The starting design is a nanobody modelled against a cupin type-2 domain-containing protein from Brevibacillus.

Target sequence: MEKVNVAQHLSRLQDSWSSLVVGEMNDTSIKLEKLQGEYPWQQNEQKDELLFVVKGRLLLMYHERNIWVEAGEFIVVPKGVSYKLFIPNGDCHLLAIEPKKFAALKRCS

Starting nanobody: QLQLVESGGGLVQAGGSMRLSCAASRNIEFYILGWHRQAPGKQRELVALIVGTRTYYADSVKGRFTISRDNTKNTVYLQMNSLKVEDTAVYYCAAKVVLSDDAYWGQGTQVTVSS

Predicted starting complex, target first:
Amino acid sequence: MEKVNVAQHLSRLQDSWSSLVVGEMNDTSIKLEKLQGEYPWQQNEQKDELLFVVKGRLLLMYHERNIWVEAGEFIVVPKGVSYKLFIPNGDCHLLAIEPKKFAALKRCS
Amino acid sequence: QLQLVESGGGLVQAGGSMRLSCAASRNIEFYILGWHRQAPGKQRELVALIVGTRTYYADSVKGRFTISRDNTKNTVYLQMNSLKVEDTAVYYCAAKVVLSDDAYWGQGTQVTVSS
């Protein structure tokens, strides 16, 4: 059993094709991401996903609502929901929690 | 949806250069974009990645390969210099959105480096 310093891992995180998995709990994975700029509309057909902002802020666009998620806050994006992420300035440091998928772990990297 | 088509591969002598292109069927500006390669009998590996303005390169290609993109042409490039026989592989262009489990892949283009 080892603790994880999220801020420390994120400060050292280099860009990679896959998110950095830093922990697992039951059937869930804990991942770290750095985000910047604007992303296309997207959705997860098969899983809910918790997005926790460690540093910075992100705008989550969902139908006719826009939701700011500030550092220290999280939001759960339900499966099947179309959303768009926008980071207007700098980087957003994100901790994501989602179900493990064995097929997803066979990623192309 | 998003379609990716690689071109520019072929035969090149060791020490030579080659540029791969990847044409996308729509705007790629907001995608995480990458080049991967797969040598015979080996697993596919990430070669180069571009996220916003940041780039990443596998250690085996640092200083020799450069990823770039032209958003006005919906095209991603891989400039490969100082090619080695070990760079011989099928090269794949890939694009993904953030937090997605899946990526869009091209068909691949063969790069063969002769000694």
């Amino acid at each position: 059993m080892e603790k994880v310093n999220v801020a420390q891992h994120l400060s050292r995180l280099q860009d990679s094709w896959s998110s950095l998995v830093v922990g697992e709990m039951n059937d869930t994975s804990i991942k770290l991401e750095k985000l910047q700029g604007e992303y296309p509309w997207q959705q997860n057909e098969q899983k809910d996903e918790l997005l926790f902002v460690v540093k910075g802020r992100l705008l989550l666009m969902y139908h006719e609502r826009n939701i700011w998620v500030e550092a220290g806050e999280f939001i759960v994006v339900p499966k099947g929901v179309s959303y768009k992420l926008f980071i207007p300035n700098g980087d957003c440091h994100l901790l994501a929690i989602e179900p493990k998928k064995f097929a997803a772990l066979k990623r192309c990297s | 949806q998003l379609q990716l088509v690689e071109s520019g591969g072929g035969l090149v002598q060791a020490g030579g250069s080659m540029r791969l292109s990847c044409a996308a069927s729509r705007n790629i500006e907001f995608y995480i974009l990458g080049w991967h390669r797969q040598a015979p009998g080996k697993q596919r590996e990430l070669v180069a990645l571009i996220v916003g303005t940041r780039t990443y390169y596998a250690d085996s290609v640092k200083g020799r390969f450069t990823i770039s993109r032209d958003n006005t042409k919906n095209t991603v490039y891989l400039q490969m210099n100082s090619l080695k026989v070990e760079d011989t592989a099928v090269y794949y262009c890939a694009a993904k959105v953030v937090l997605s489990d899946d990526a869009y892949w091209g068909q691949g283009t063969q790069v063969t480096v002769s000694s």

Residues are numbered sequentially along each chain, not by an antibody scheme. The binder surrounds the target's loop residue W17 with I32, L49, A94, K96, A103 and framework residues H36 and L46. CDR1 lies against the target's E38–P40 loop, CDR2 meets target D15, and CDR3 extends V98 and L99 toward the target's leucine-rich strands. All structures and binding effects described here are computed, not measured.

The starting design is the current lead until a step improves on it. Following the first substitutions, F30G and V98D, the target is predicted to be bound less well. In the lead, F30 rests on target E38, Y39 and P40, and V98 on target L35 and Y39. The variant cannot be placed reliably. Removing a ring and putting a charge among nonpolar neighbours are both plausible costs.

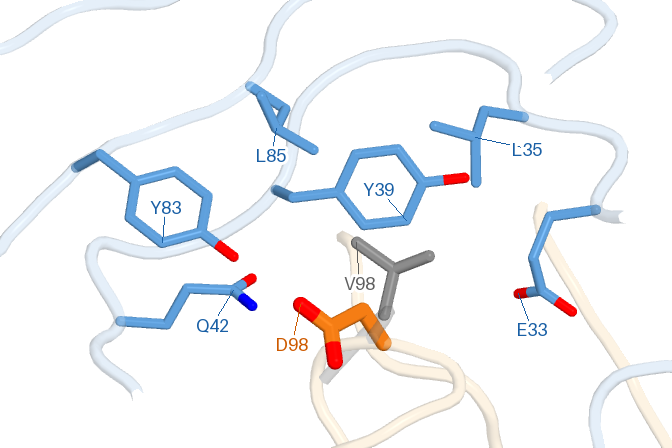
V98D laid onto the earlier pose near target L35, Y39 and Q42, with the old side chain gray, the new one orange and target residues blue. Throughout, dashed lines are the polar contacts of just the one model drawn; only those that persist from model to model count as bonds in the text.

Set against the current lead, V98L is computed to be about equivalent. Leucine keeps the backbone hydrogen bond to target Q42 and the contact with Y39, while exchanging target L35 for packing against Q42 and L85. Neighbouring binder L99 also gains contacts, but there is no clear net benefit, and valine stays.

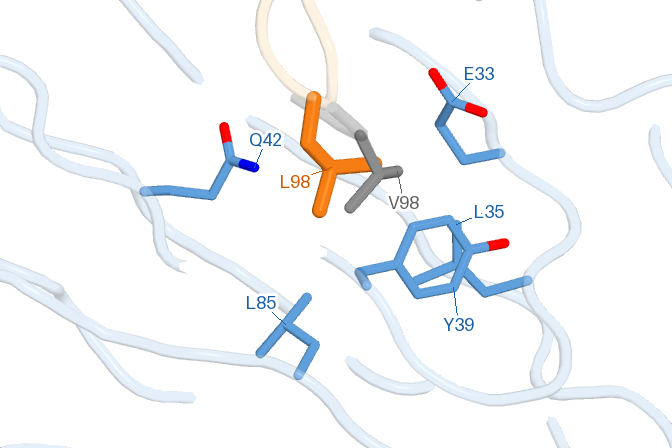
V98L with target L35, Y39, Q42 and L85.

Carrying A103K in CDR3, the binder is expected to attach about as firmly as the current lead. Both side chains touch target W17, lysine perhaps through its hydrocarbon stem. A new hydrogen bond from binder H36 to that tryptophan brings no evident advantage, and the substitution is not kept.

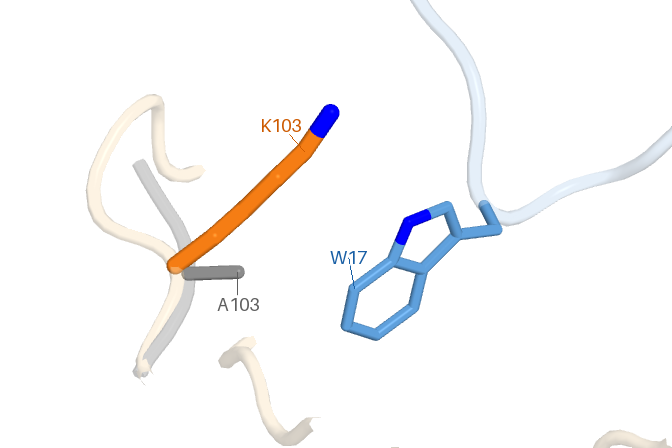
A103K beside target W17, with the old binder laid onto the new pose.

After Y31N and R54M, predicted binding is weaker than the current lead's. Before the change, Y31 in CDR1 leans on target P40, while R54 in CDR2 forms a salt bridge with target D15 and touches Q36. Asparagine lacks the ring and methionine the charge, so either could be responsible, though the variant's pose is too uncertain to show what is lost.

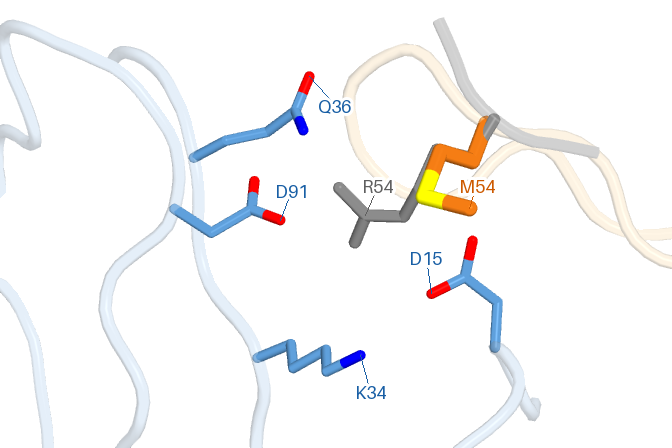
R54M laid onto the earlier pose, near target D15 and Q36.

The computed comparison puts D101V about level with the current lead. This CDR3 aspartate sits close to the like charge of target E98, whereas valine lies against target V21 and K31. Replacing repulsion with packing looks attractive, and the contacts do not explain why it fails to help. The lead is unchanged.

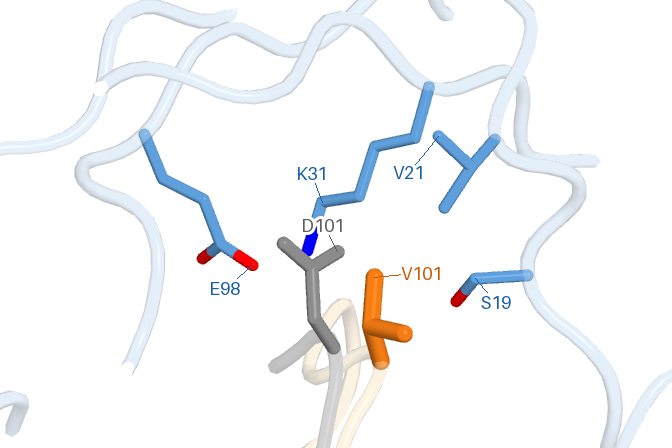
D101V near target V21, K31 and E98, with the old binder laid onto the new pose.

With Y56E and V98F, the binder is predicted to attach far more firmly, and this variant becomes the current lead. In CDR2, tyrosine's contact with target D15 gives way to glutamate hydrogen bonds with target Q36 and with both the side chain and backbone of S16. In CDR3, phenylalanine retains target L35, Y39 and the backbone bond to Q42, and adds packing against Q42 and L85.

The ring thus spans what valine and leucine each reach only in part, which suggests a fuller fit. The substitutions arrive together, however, so neither can take the credit alone.

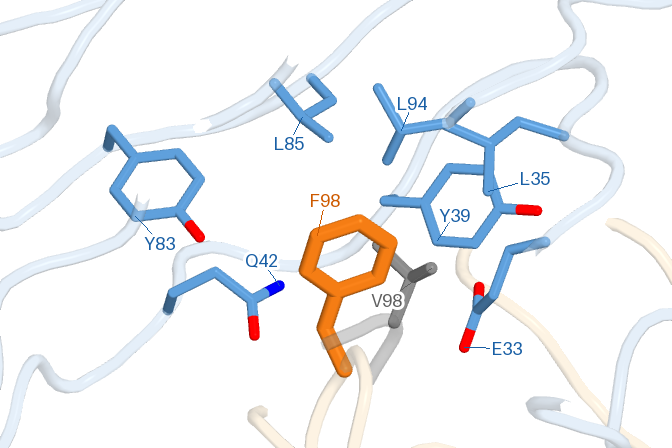
V98F among target L35, Y39, Q42 and L85.

Following F30V and A94Y, the target is expected to be bound far less well than by the current lead. In that lead, F30 now lies on target W41 and Q43, and A94 sits against target W17. No dependable pose emerges for the variant. Tyrosine may crowd the enclosed tryptophan, although its effect cannot be separated from that of shrinking F30.

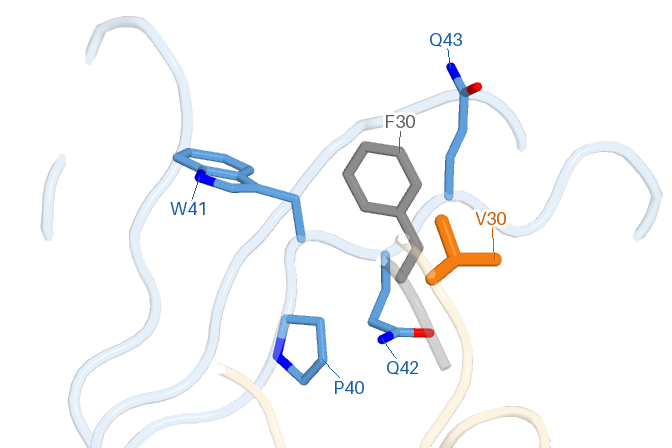
F30V beside target P40, W41, Q42 and Q43.

Compared with the current lead, G52V gives better predicted binding and is carried forward. The CDR2 glycine only grazes target E38 and P40, while valine settles against E38, Y39 and P40. Binder R54 also gains a hydrogen bond to target Y39, although F30 loses target Q43. A compact nonpolar side chain probably fills space that glycine leaves empty.

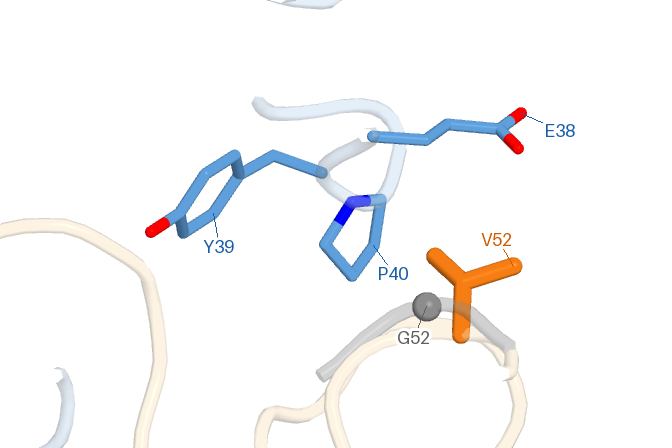
G52V with target E38, Y39 and P40.

Bearing F30K and D101T, the binder is modelled as attaching more firmly, and it becomes the current lead. F30's packing on target W41 gives way to glancing contact from lysine. Binder D101, which by now forms salt bridges with target K31 and K101, becomes a threonine resting against target S19 and K31. A small neutral residue may suit that spot, but hydrogen bonds are also lost at binder R54, E56 and F98. The contacts do not readily explain the gain or assign it to either substitution.

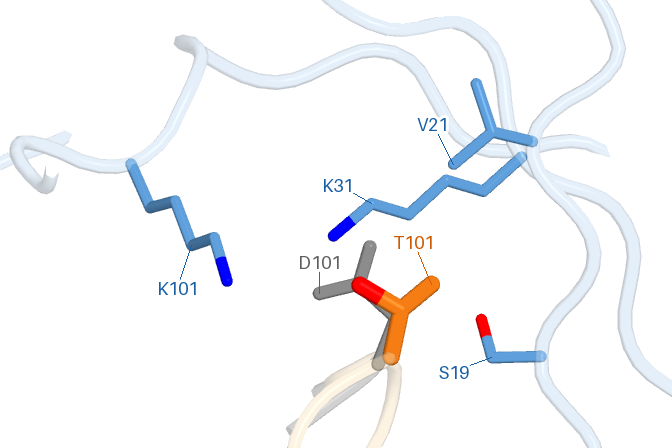
D101T near target S19, V21, K31 and K101.

Once L99I and S100L are introduced, predicted binding falls below the current lead's. In the lead, L99 makes backbone hydrogen bonds to target S19, K31 and E33 and fits against E33 and A96. Isoleucine loses these and touches target E49 instead, while leucine at 100, like serine, hardly meets the target. Branching next to the backbone at 99 may disturb the loop, as may extra bulk at 100.

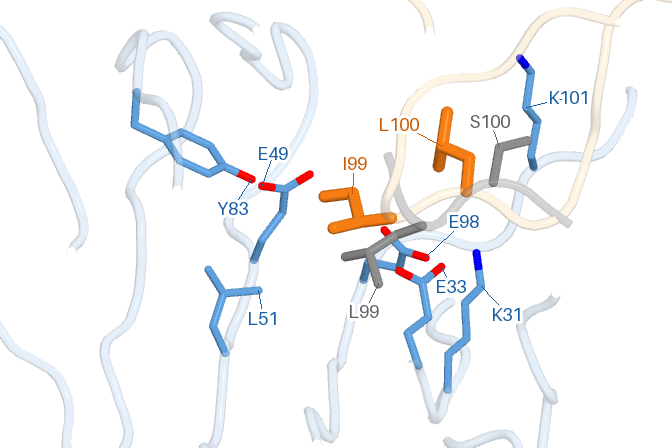
L99I and S100L near target K31, E33, E49 and E98.

Weighed against the current lead, L99H is computed to bind worse. Histidine keeps the backbone bonds to target S19 and K31, but bonds to E33 through its side chain instead, and trades target A96 for L51 and E98. Binder F98 also loses target L94. A polar ring seems a poorer fit here than leucine, even with a hydrogen-bond partner.

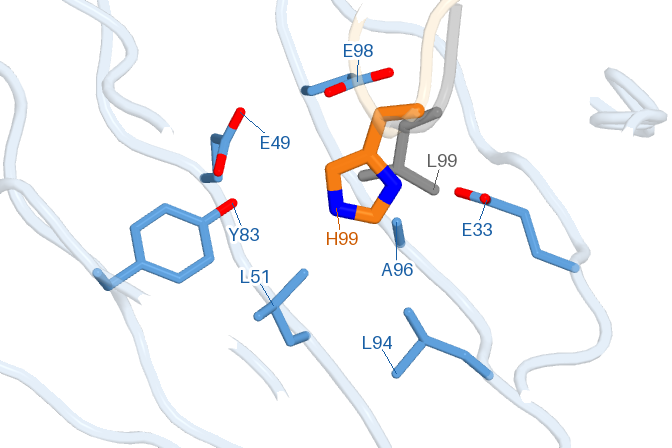
L99H among target E33, L51, A96 and E98.

With E29Y in CDR1, the binder is expected to hold on with about equal firmness. Tyrosine lies against target P40, which glutamate only brushes. This added contact at the rim apparently matters little, and the current lead stands.

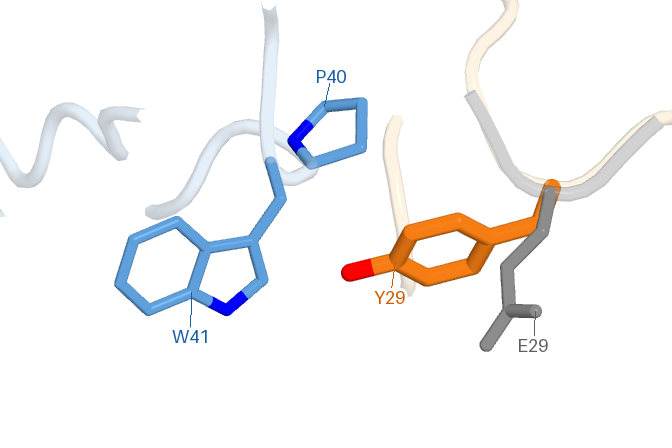
E29Y beside target P40 and W41.

Following K30R, the target is predicted to be bound about as well as by the current lead. Both side chains are long and positively charged, and both merely skim target P40, W41 and Q42. Lysine is retained.

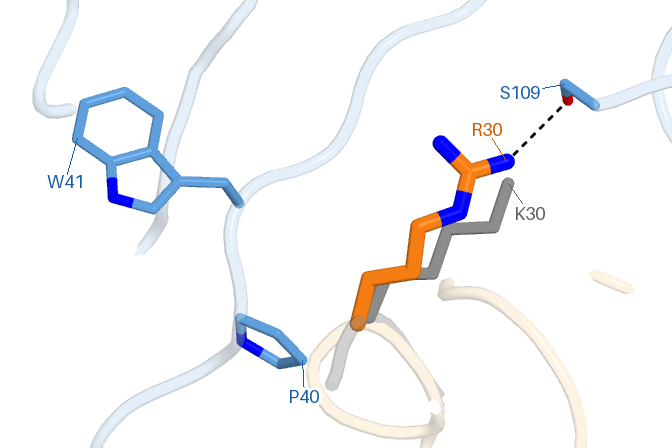
K30R near target P40, W41 and S109.

Relative to the current lead, V52F comes out worse in modelled binding. Phenylalanine meets the same target residues as valine, E38, Y39 and P40, and contacts even appear elsewhere, including a salt bridge from binder K96 to target E33. The contacts alone do not account for the decline, but the ring may be too large for a space that suits valine.

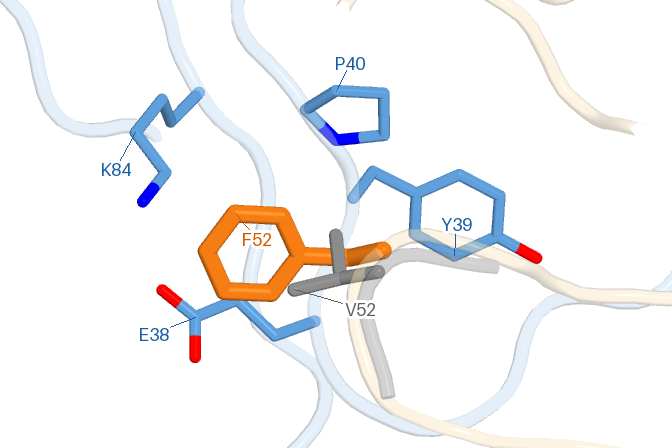
V52F with target E38, Y39, P40 and K84.

Carrying L99Q, the binder is predicted to attach far less firmly than the current lead. Glutamine still touches target E33 and keeps the backbone bond to K31, but loses those to S19 and E33, along with the A96 contact. Nearby, binder F98 loses target L94 and T101 loses target S19. As with histidine, a polar replacement appears to seat CDR3 less well.

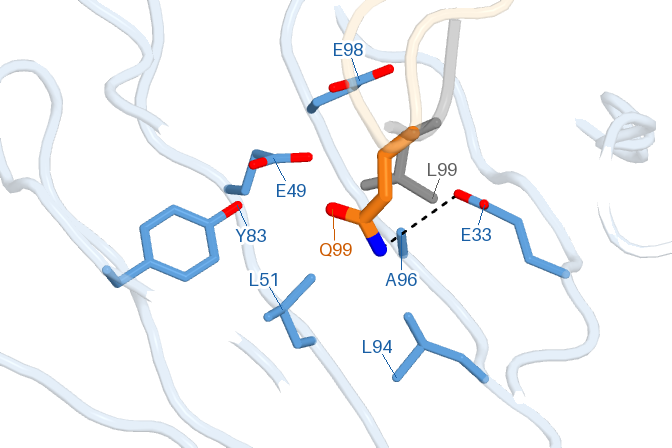
L99Q among target E33, L51, L94 and A96.

After S100Y, the target is expected to be bound less well than by the current lead. Tyrosine, like serine, makes only marginal contact with target S19 and K31. Meanwhile, binder F98 loses target L94, and L99 loses its backbone bond to target E33. Bulk here probably displaces the neighbours without adding useful packing.

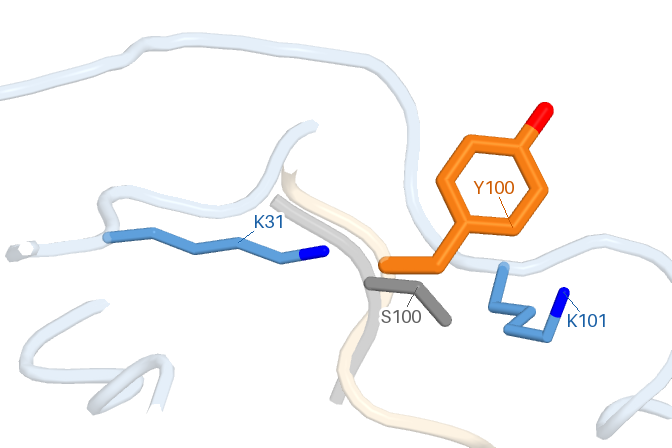
S100Y near target K31 and K101.

The best design of the series carries F30K, G52V, Y56E, V98F and D101T. It is predicted to bind far better than the starting design, with a confidently modelled interface.

Final nanobody: QLQLVESGGGLVQAGGSMRLSCAASRNIEKYILGWHRQAPGKQRELVALIVVTRTEYADSVKGRFTISRDNTKNTVYLQMNSLKVEDTAVYYCAAKVFLSTDAYWGQGTQVTVSS

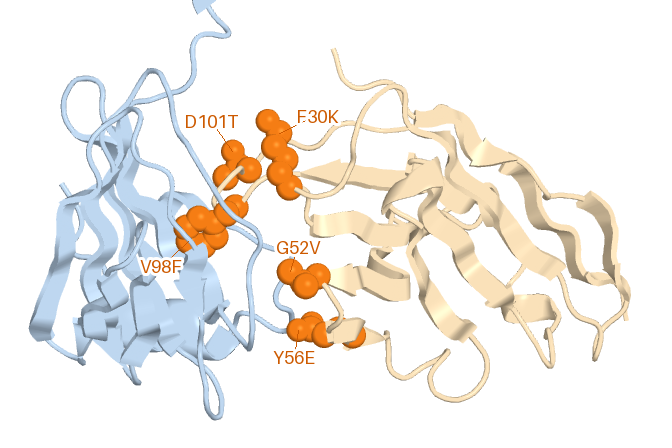
The whole final complex, with the target pale blue, the binder pale orange and side chains that differ from the start as orange spheres.

Against this target, the predictions favor a binder that encloses target W17 with I32, H36, L46, L49, A94 and K96. On the target's strands they favor a large hydrophobic residue, F98, followed by a leucine at 99 whose backbone bonds to target S19, K31 and E33. In CDR2 they favor a compact valine at 52 against the target's E38–P40 loop, with polar R54 and E56 bonding to target Q36, Y39 and S16. The benefit of F98 is seen only together with E56, and that of the small, neutral T101 only together with K30.

The predictions argue against polar replacements at binder position 99, a large ring at 52 and bulk at 100. Aspartate at 98, tyrosine at 94 and loss of arginine at 54 are also suspect, though each is seen only alongside another substitution. The single changes tried at 29, 30 and 103 make little predicted difference.